Substitutions in an antibody Fv designed against a Complex 1 LYR protein

The target was the Complex 1 LYR protein domain-containing protein from Agaricomycetes.

Target sequence: MSGRHSGLQREVLSLYRRALRMVNSKPEPARPKFLLYVRHAFRTQATAVSPRNISAIEHILRRGRRQLEMYEDSKVRDCWVSKEMLQWGVHNPGRRNKHQPPAEIPS

Starting Fv, with heavy chain (HC) and light chain (LC) each numbered sequentially: VH: EVQLVESGGGLVQPGGSLRLSCAASGFTYSSVEIHWVRQAPGKGLEWVARIFLITGIKRYADSVKGRFTISADTSKNTAYLQMNSLRAEDTAVYYCSRYILPLFSPIVVWGQGTLVTVSS VL: DIQMTQSPSSLSASVGDRVTITCRASQDINYDLAWYQQKPGKAPKLLIYSAYILYSGVPSRFSGSRSGTDFTLTISSLQPEDFATYYCQQDYGPQWTFGQGTKVEIK

The two are predicted to dock like this:
């Protein structure tokens, strides 16, 4: 098995889990915006970069770690989301958004 | 829906001073970086200054170092460029740009620009 | 200071043409390069960041690539709205630098 690909996949997942912990450290009213940021960042990176482009993945991980460190600072208490990011969220719902409220089974 | 509005431009004599402002509307959050970029009439883009808001670190282009000062008042969502000892070559449209750097994918907002003319 | 040398300074092309603009850095800047589009009287608009990643809302006909210190912006099928001046910009160093610009005119 390729240890380099496996190691990069573990680094991506580790960074994602760390980003979710950052979201949970924020004031509760701001968490939905931070979560949208995180989901948008990881999903758009997955579609923008070939999984076989090791150098680009390594660059993105290094850049992502530095950016996450800035957001982990307790002075950063809120964020802004663009209209485009909001639209992306509508078209790319997370698990909370994939299931509609329980609906009556048609009778 | 987030907008940046530059102001404070105008006509000034060489050796004079101006203070540019860049006000953000429609949100409250910490920007990571604020930049000033200028463009002389008919010319290309020239980066002028940056401030890293979390650390307060400032950087300047060599052409303005010692004469210009970038600052920010986060309570007012406003950045400033204090321009002293102005010269004819400082004549330009000055743009303010804010960088919000979420993971991997920057969000970049630019203002409309404000014109500074340095002329006798 | 990191110098960014952009070529050509101008070009003319027809709607539907493939257009290529190049930018050379005076030193290694990794993938820390952005491409901007600017129309007369307007603020610059970010197209590409990290050398090859499309900014949100930018049409997929735009793409970026890197070979060492040489960077390329490609418009795969030129559209009338692509008439503009294009700038590369490095964000590797503490001081940003822009290339001198490439004016794209539609024949």
């Amino acid at each position: 098995m390729s240890g380099r690909h496996s190691g990069l996949q573990r680094e991506v997942l580790s960074l994602y889990r760390r980003a979710l912990r950052m979201v949970n450290s924020k004031p509760e009213p701001a968490r939905p915006k931070f979560l949208l940021y995180v989901r948008h960042a990881f999903r758009t990176q997955a579609t923008a970069v070939s999984p076989r482009n090791i150098s680009a993945i390594e660059h993105i991980l290094r850049r992502g770690r530095r950016q996450l460190e800035m957001y982990e600072d307790s002075k950063v208490r809120d964020c802004w989301v663009s209209k485009e990011m909001l639209q992306w969220g509508v078209h790319n719902p997370g698990r909370r958004n994939k299931h509609q409220p329980p609906a009556e089974i048609p009778s | 829906e987030v907008q940046l509005v530059e102001s404070g431009g105008g006509l000034v004599q060489p050796g004079g001073s101006l203070r540019l402002s860049c006000a953000a509307s429609g949100f409250t959050y910490s920007s990571v970086e604020i930049h000033w970029v200028r463009q002389a009439p008919g010319k290309g883009l020239e980066w002028v200054a940056r401030i890293f808001l979390i650390t307060g670190i400032k950087r300047y282009a060599d052409s303005v170092k010692g004469r210009f000062t970038i600052s920010a008042d986060t309570s007012k969502n406003t950045a400033y460029l204090q321009m002293n000892s102005l010269r004819a070559e400082d004549t330009a449209v000055y743009y303010c740009s804010r960088y919000i750097l979420p993971l991997f994918s920057p969000i970049v907002v630019w203002g409309q620009g404000t014109l500074v003319t340095v002329s006798s | 200071d990191i110098q960014m040398t952009q070529s050509p300074s101008s070009l003319s092309a027809s709607v539907g043409d493939r257009v290529t603009i190049t930018c050379r850095a005076s030193q290694d800047i990794n993938y820390d390069l952005a491409w901007y589009q600017q129309k007369p009287g307007k603020a610059p608009k970010l197209l590409i960041y990290s050398a090859y990643i499309l900014y949100s809302g930018v049409p997929s006909r735009f793409s970026g690539s890197r070979s060492g210190t040489d960077f390329t912006l490609t418009i795969s099928s030129l559209q009338p709205e692509d008439f503009a001046t294009y700038y590369c910009q490095q964000d590797y160093g503490p001081q940003w630098t822009f290339g001198q610009g490439t004016k794209v005119e539609i024949k």

All structures and binding outcomes were predicted in silico, and none was measured.

The first step put glutamate in place of HC Leu101 and leucine in place of HC Pro102, and predicted affinity came out behind that of the starting design. In CDR-H3, HC Leu101 had rested against target Gln67 and Met70, and HC Pro102 against target Tyr37. The variant could not be placed reliably, perhaps because a charge beside methionine was unfavorable. The starting Fv remained the working design.

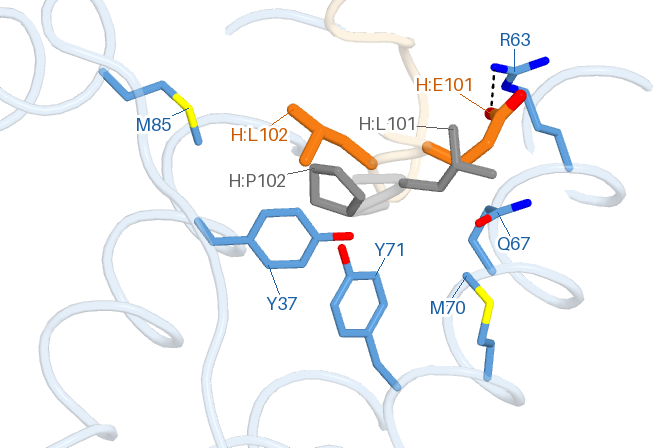
Glutamate at HC 101 and leucine at HC 102 near target Tyr37, Gln67 and Met70, with old side chains gray, new ones orange and target residues blue. In every panel, a dashed line is a polar contact in that particular model; some don't hold up in repeat predictions, and the text doesn't count them.

Valine in place of HC Pro106, with aspartate in place of LC Asn30, gave a stronger predicted binder. LC Asn30 had only grazed target His59 and Arg62, whereas the aspartate lay against the histidine and formed a salt bridge with the arginine. HC Val106 merely brushed target Arg63, so the charge pair was the more evident explanation, though it was not tested alone. Both substitutions were kept.

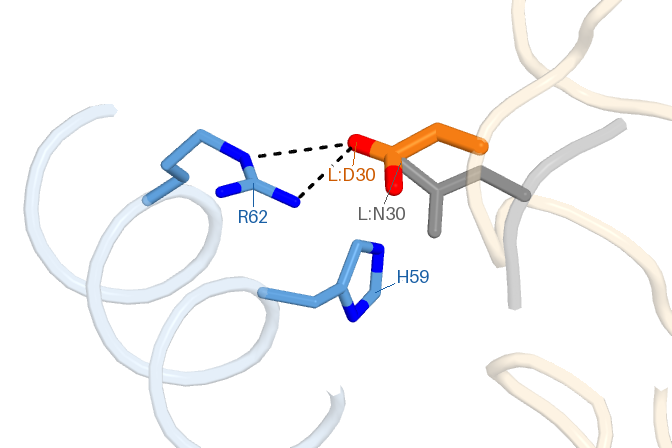
Aspartate in place of LC Asn30, with target His59 and Arg62.

Proline back in place of HC Val106, with valine in place of HC Ile107, was likely a large setback. The outgoing residues had made only glancing contact, HC Val106 with target Arg63 and HC Ile107 with target Trp80 and Met85. Such light contacts did not explain why the variant lacked a dependable pose. Neither substitution was retained.

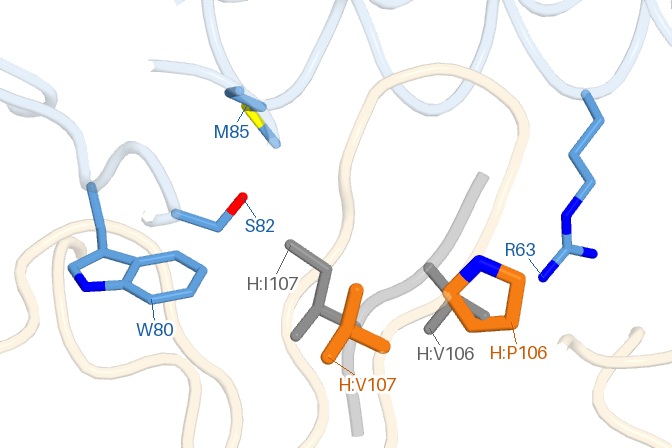
Proline at HC 106 and valine at HC 107, with target Arg63, Trp80 and Met85.

The variant with leucine in place of HC Pro102 and arginine in place of HC Ile107 was predicted to engage the target more strongly than the working design did. The leucine kept the proline's contact with target Tyr37, gave up those with Met85 and Gln67, and reached Trp80. HC Arg107 also settled against target Trp80, whose broad indole ring can accommodate both aliphatic and cationic neighbors. Better coverage of this ring may have accounted for the gain, and the variant became the working design.

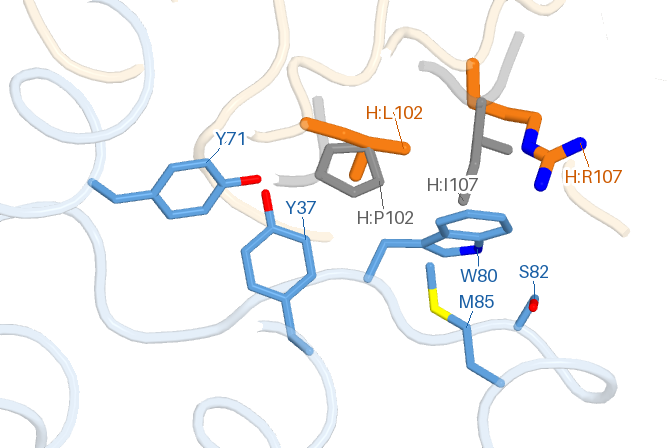
Leucine at HC 102 and arginine at HC 107, with target Tyr37, Trp80 and Met85.

According to the model, tyrosine in place of HC Ile100 and tryptophan in place of HC Leu103 greatly diminished binding. HC Ile100 had touched target Trp80, while HC Leu103 had nestled among target Tyr37, Ala41, Phe42, Gln67 and Leu68. No reliable complex emerged, suggesting that at least one site lacked room for an aromatic ring. The pair was discarded.

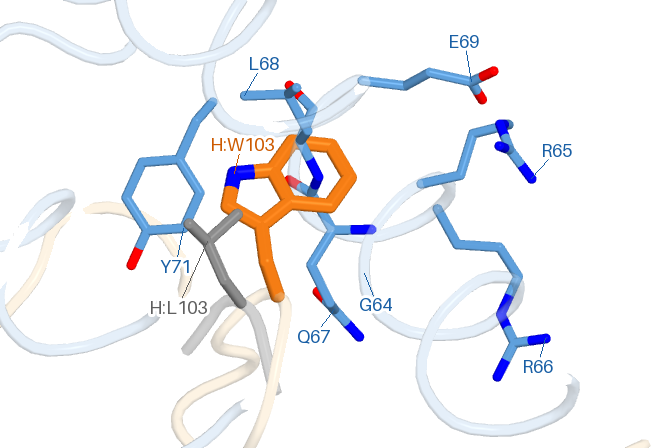
Tryptophan at HC 103, laid onto the earlier design's pose, with target Gly64, Gln67, Leu68 and Tyr71.

With valine in place of HC Leu102 and isoleucine in place of HC Arg107, computed affinity fell behind that of the working design. The isoleucine still met target Trp80, but the shorter valine lost it and lay against target Tyr37 and Met85. New backbone hydrogen bonds to target Gln67 apparently did not compensate, and the working design stood.

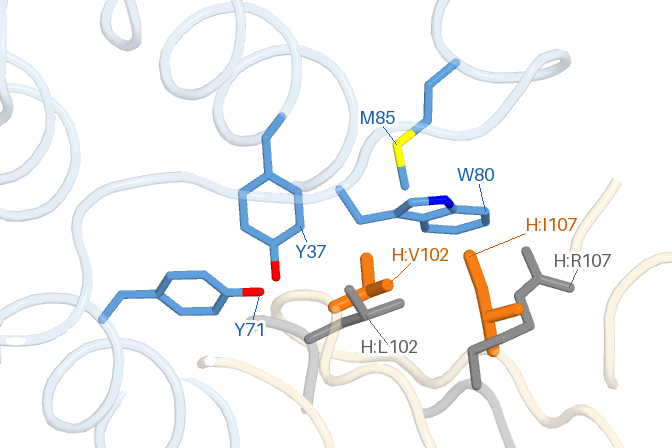
Valine at HC 102 and isoleucine at HC 107, with target Tyr37, Trp80 and Met85.

Swapping in glutamate in place of LC Asp30 and tryptophan in place of LC Tyr31 left a weaker predicted binder. The glutamate preserved the salt bridge to target Arg62 and added a hydrogen bond to His59. The tryptophan contacted target Ala56 and His59 but lacked the tyrosine's hydrogen bond to Ser55, and HC Phe104 parted from target Gln45. These losses may have outweighed the gains, and both substitutions were dropped.

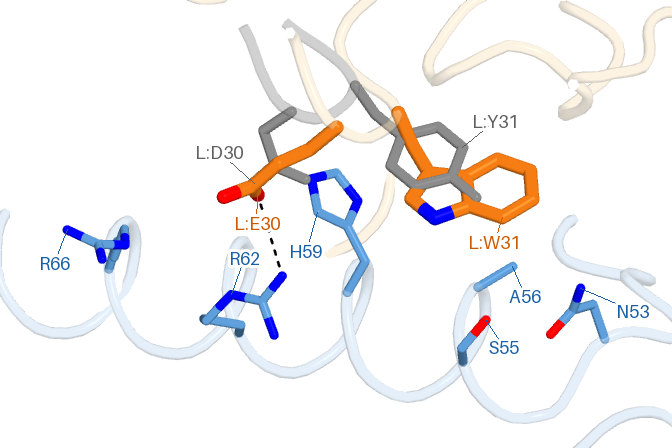
Glutamate at LC 30 and tryptophan at LC 31, with target Ser55, His59 and Arg62.

Methionine in place of HC Ile54, with aspartate in place of LC Tyr49, likely made little difference. The methionine retained contact with target Met70 and Val76 but not Asp73. The framework aspartate formed a salt bridge with target Arg63, where the tyrosine had had no steady partner. Losses in CDR-H3, including the hydrogen bond from HC Ser105 to target Gln45, possibly offset this. The working design was unchanged.

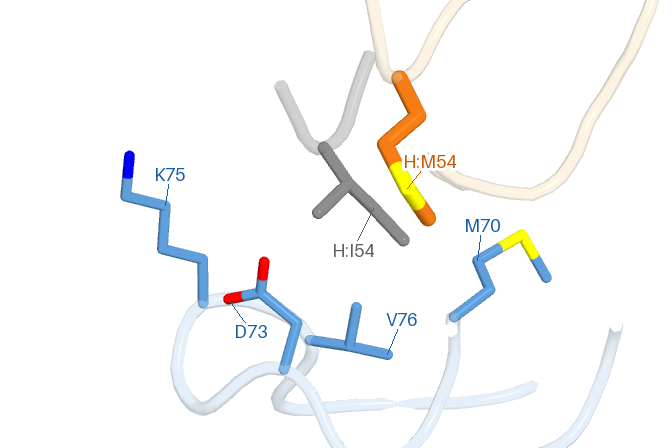
Methionine in place of HC Ile54, with target Met70, Asp73 and Val76.

The variant carrying aspartate in place of LC Tyr52 and phenylalanine in place of LC Ile53 engaged the target far less strongly in the model. LC Tyr52 had leaned on target Ala56 and hydrogen-bonded to its backbone, while LC Ile53 had skimmed target Ile60. The variant had no trustworthy pose, plausibly because a carboxylate suited this nonpolar patch poorly, although crowding by the phenylalanine was also possible. It was set aside.

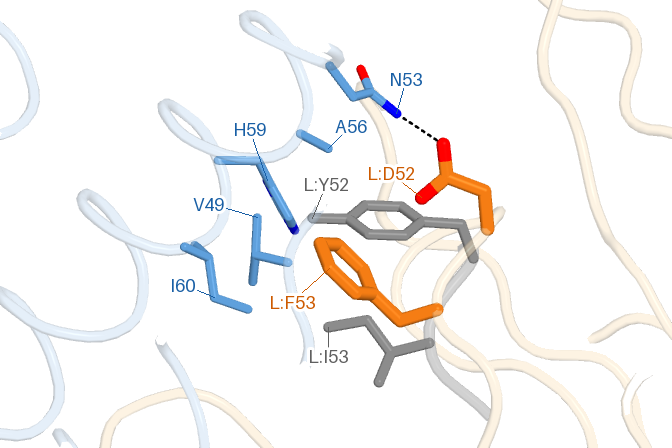
Aspartate at LC 52 and phenylalanine at LC 53, with target Val49, Ala56 and Ile60.

The model indicated that glycine in place of HC Phe27 and asparagine in place of HC Ser105 reduced binding. Glycine removed a ring that had rested on target Trp80. The asparagine still touched target Gln45 and gained a backbone hydrogen bond to Arg63, but lost the serine's hydrogen bond to the glutamine. Either loss could have been responsible, and neither substitution was kept.

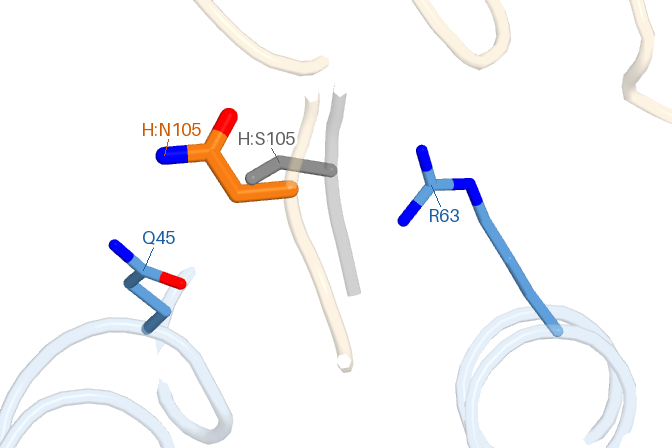
Asparagine in place of HC Ser105, with target Gln45 and Arg63.

For glycine in place of HC Ser30 and proline in place of HC Leu102, predicted affinity trailed that of the working design. HC position 30 made only marginal contact in either form. Like valine before it, the proline held target Tyr37 and bonded through its backbone to Gln67 but missed Trp80, again hinting at the value of that ring. The pair was not carried forward.

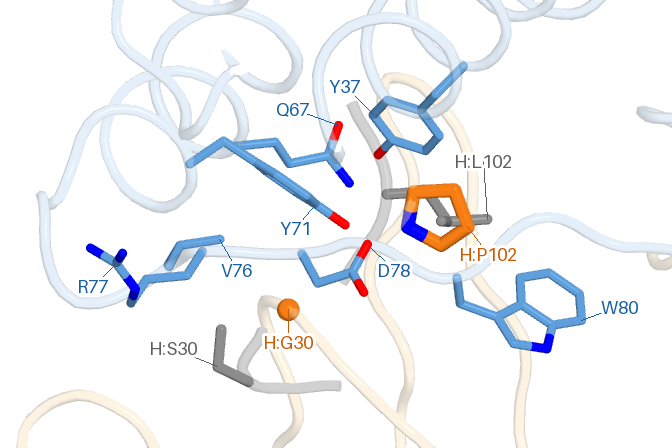
Glycine at HC 30 and proline at HC 102, with target Tyr37, Gln67, Asp78 and Trp80.

Introducing phenylalanine in place of HC Leu102 and tryptophan in place of LC Tyr52 was expected to weaken the binder. The phenylalanine exchanged target Trp80 for Met85, so greater size did not reproduce leucine's fit. The tryptophan spread over target Val49, Ala56 and Ile60 but forfeited the hydrogen bond to the Ala56 backbone. The working design was retained.

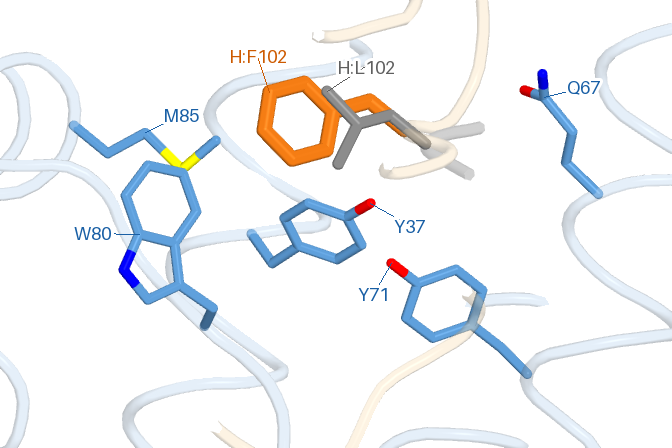
Phenylalanine in place of HC Leu102, with target Tyr37, Trp80 and Met85.

Glutamine in place of HC Tyr99, with proline in place of LC Gln95, was likely an improvement. Neither position contacted the target steadily before or after, although HC Leu102 gained a backbone hydrogen bond to target Arg63. Direct contacts thus offered little explanation, and an effect on loop shape was only a conjecture. Both substitutions entered the working design.

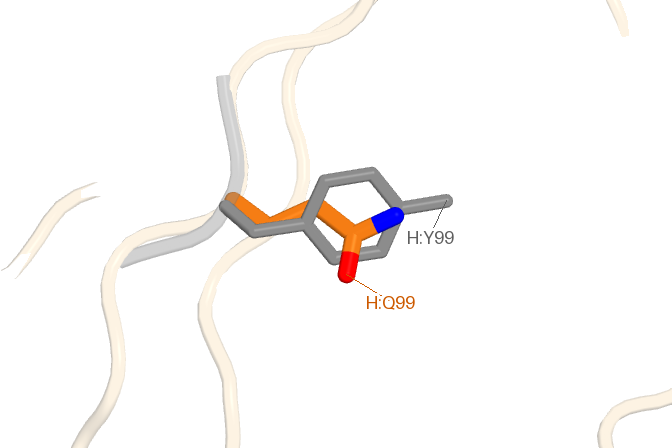
Glutamine in place of HC Tyr99, with no target residue near enough to be drawn.

The variant with proline in place of HC Ile54 and glutamate in place of LC Tyr31 was modelled as engaging the target much less strongly. HC Ile54 had covered target Met70 and Val76, and LC Tyr31 had lain against target His59 while hydrogen-bonding to Ser55. No binding mode could be assigned with confidence. Proline may have distorted CDR-H2, or glutamate may have failed to stand in for the ring, and both were dropped.

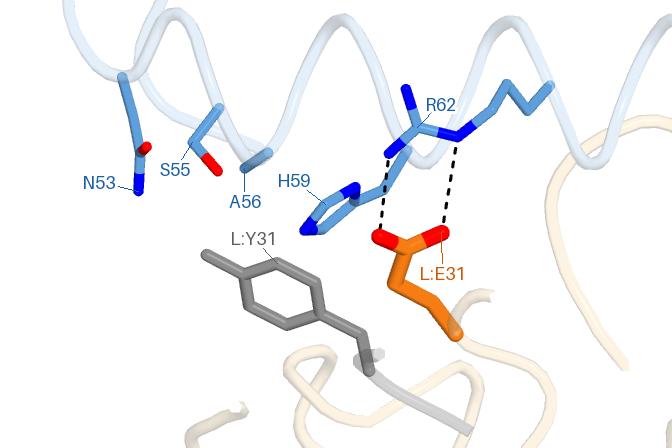
Glutamate in place of LC Tyr31, with target Ser55, Ala56 and His59.

By the model's account, serine in place of HC Leu103 and leucine in place of LC Tyr31 sharply diminished binding. The variant's placement was uncertain, but a small polar serine would presumably have underfilled the site among target Tyr37, Ala41, Gln67 and Leu68. Leucine also lacked the hydroxyl of LC Tyr31, which had hydrogen-bonded to target Ser55. The working design stayed as it was.

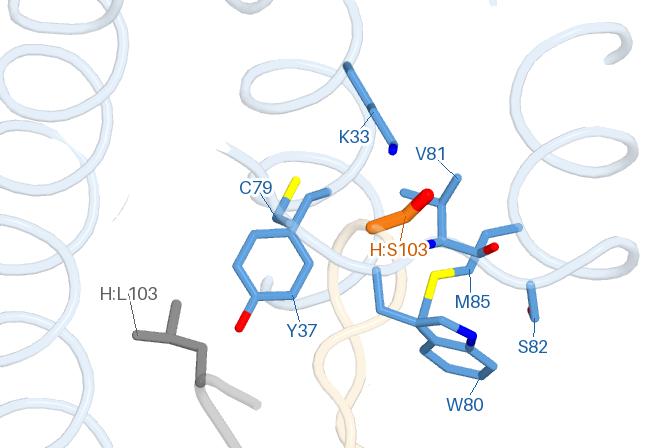
Serine at HC 103, laid onto the earlier design's pose, with target Tyr37, Trp80 and Met85.

With isoleucine in place of HC Ser30 and proline in place of HC Ser31, predicted affinity came out ahead. The serines had hydrogen-bonded to the target Lys75 backbone and to target Tyr71, respectively. The isoleucine instead packed against target Asp78 and Cys79, and the proline against target Met70, Tyr71 and Val76. Neighboring HC Tyr29 traded its packing on target Asp78 through Trp80 for main-chain hydrogen bonds with Arg77 and Asp78. Added nonpolar contact and backbone pairing probably outweighed the losses, and both substitutions were kept.

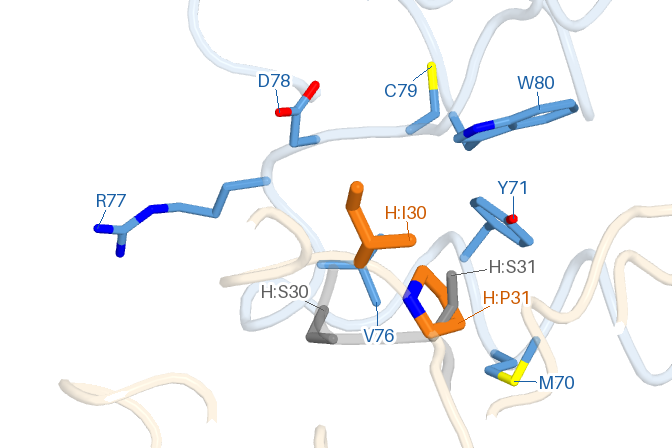
Isoleucine at HC 30 and proline at HC 31, with target Met70, Tyr71, Val76, Asp78 and Cys79.

This design was the best overall, with a confidently modelled interface and far better predicted binding than the start. It carried HC Ile30, Pro31, Gln99, Leu102, Val106 and Arg107, together with LC Asp30 and Pro95.

Final sequence: VH: EVQLVESGGGLVQPGGSLRLSCAASGFTYIPVEIHWVRQAPGKGLEWVARIFLITGIKRYADSVKGRFTISADTSKNTAYLQMNSLRAEDTAVYYCSRQILLLFSVRVVWGQGTLVTVSS VL: DIQMTQSPSSLSASVGDRVTITCRASQDIDYDLAWYQQKPGKAPKLLIYSAYILYSGVPSRFSGSRSGTDFTLTISSLQPEDFATYYCQQDYGPPWTFGQGTKVEIK

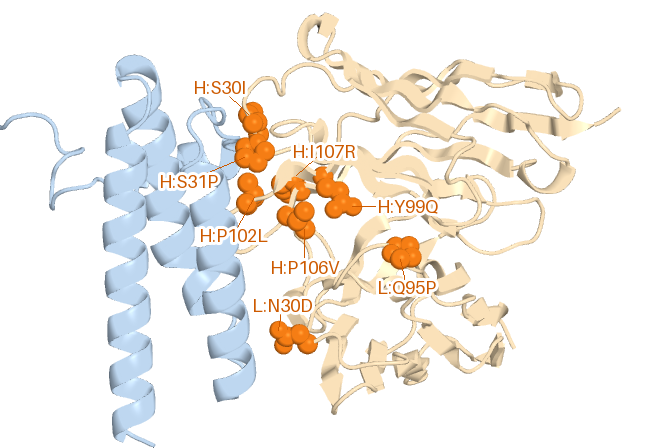
The final complex, with the target pale blue, the binder pale orange and side chains differing from the start as orange spheres.

The predictions favored a hydrophobic CDR-H3 tip set against the target's helices. HC Leu103 sat among target Tyr37, Ala41 and Leu68, and HC Phe104, which was never varied, among target Leu15, Phe42 and Ile60. At HC 102 they favored leucine, the only residue tried that spanned target Tyr37 and Trp80, with HC Ile100 and Arg107 also on the indole. Around this core they favored nonpolar residues at HC 30, 31 and 54, aspartate at LC 30 opposite target Arg62, and tyrosines at LC 31 and 52, able both to pack and to hydrogen-bond near target Ala56. Because substitutions came in pairs, each preference remained an inference. On that basis, the changes to avoid were acidic residues at HC 101, LC 31 or LC 52, much larger or smaller side chains at HC 103, and other replacements of those two LC tyrosines.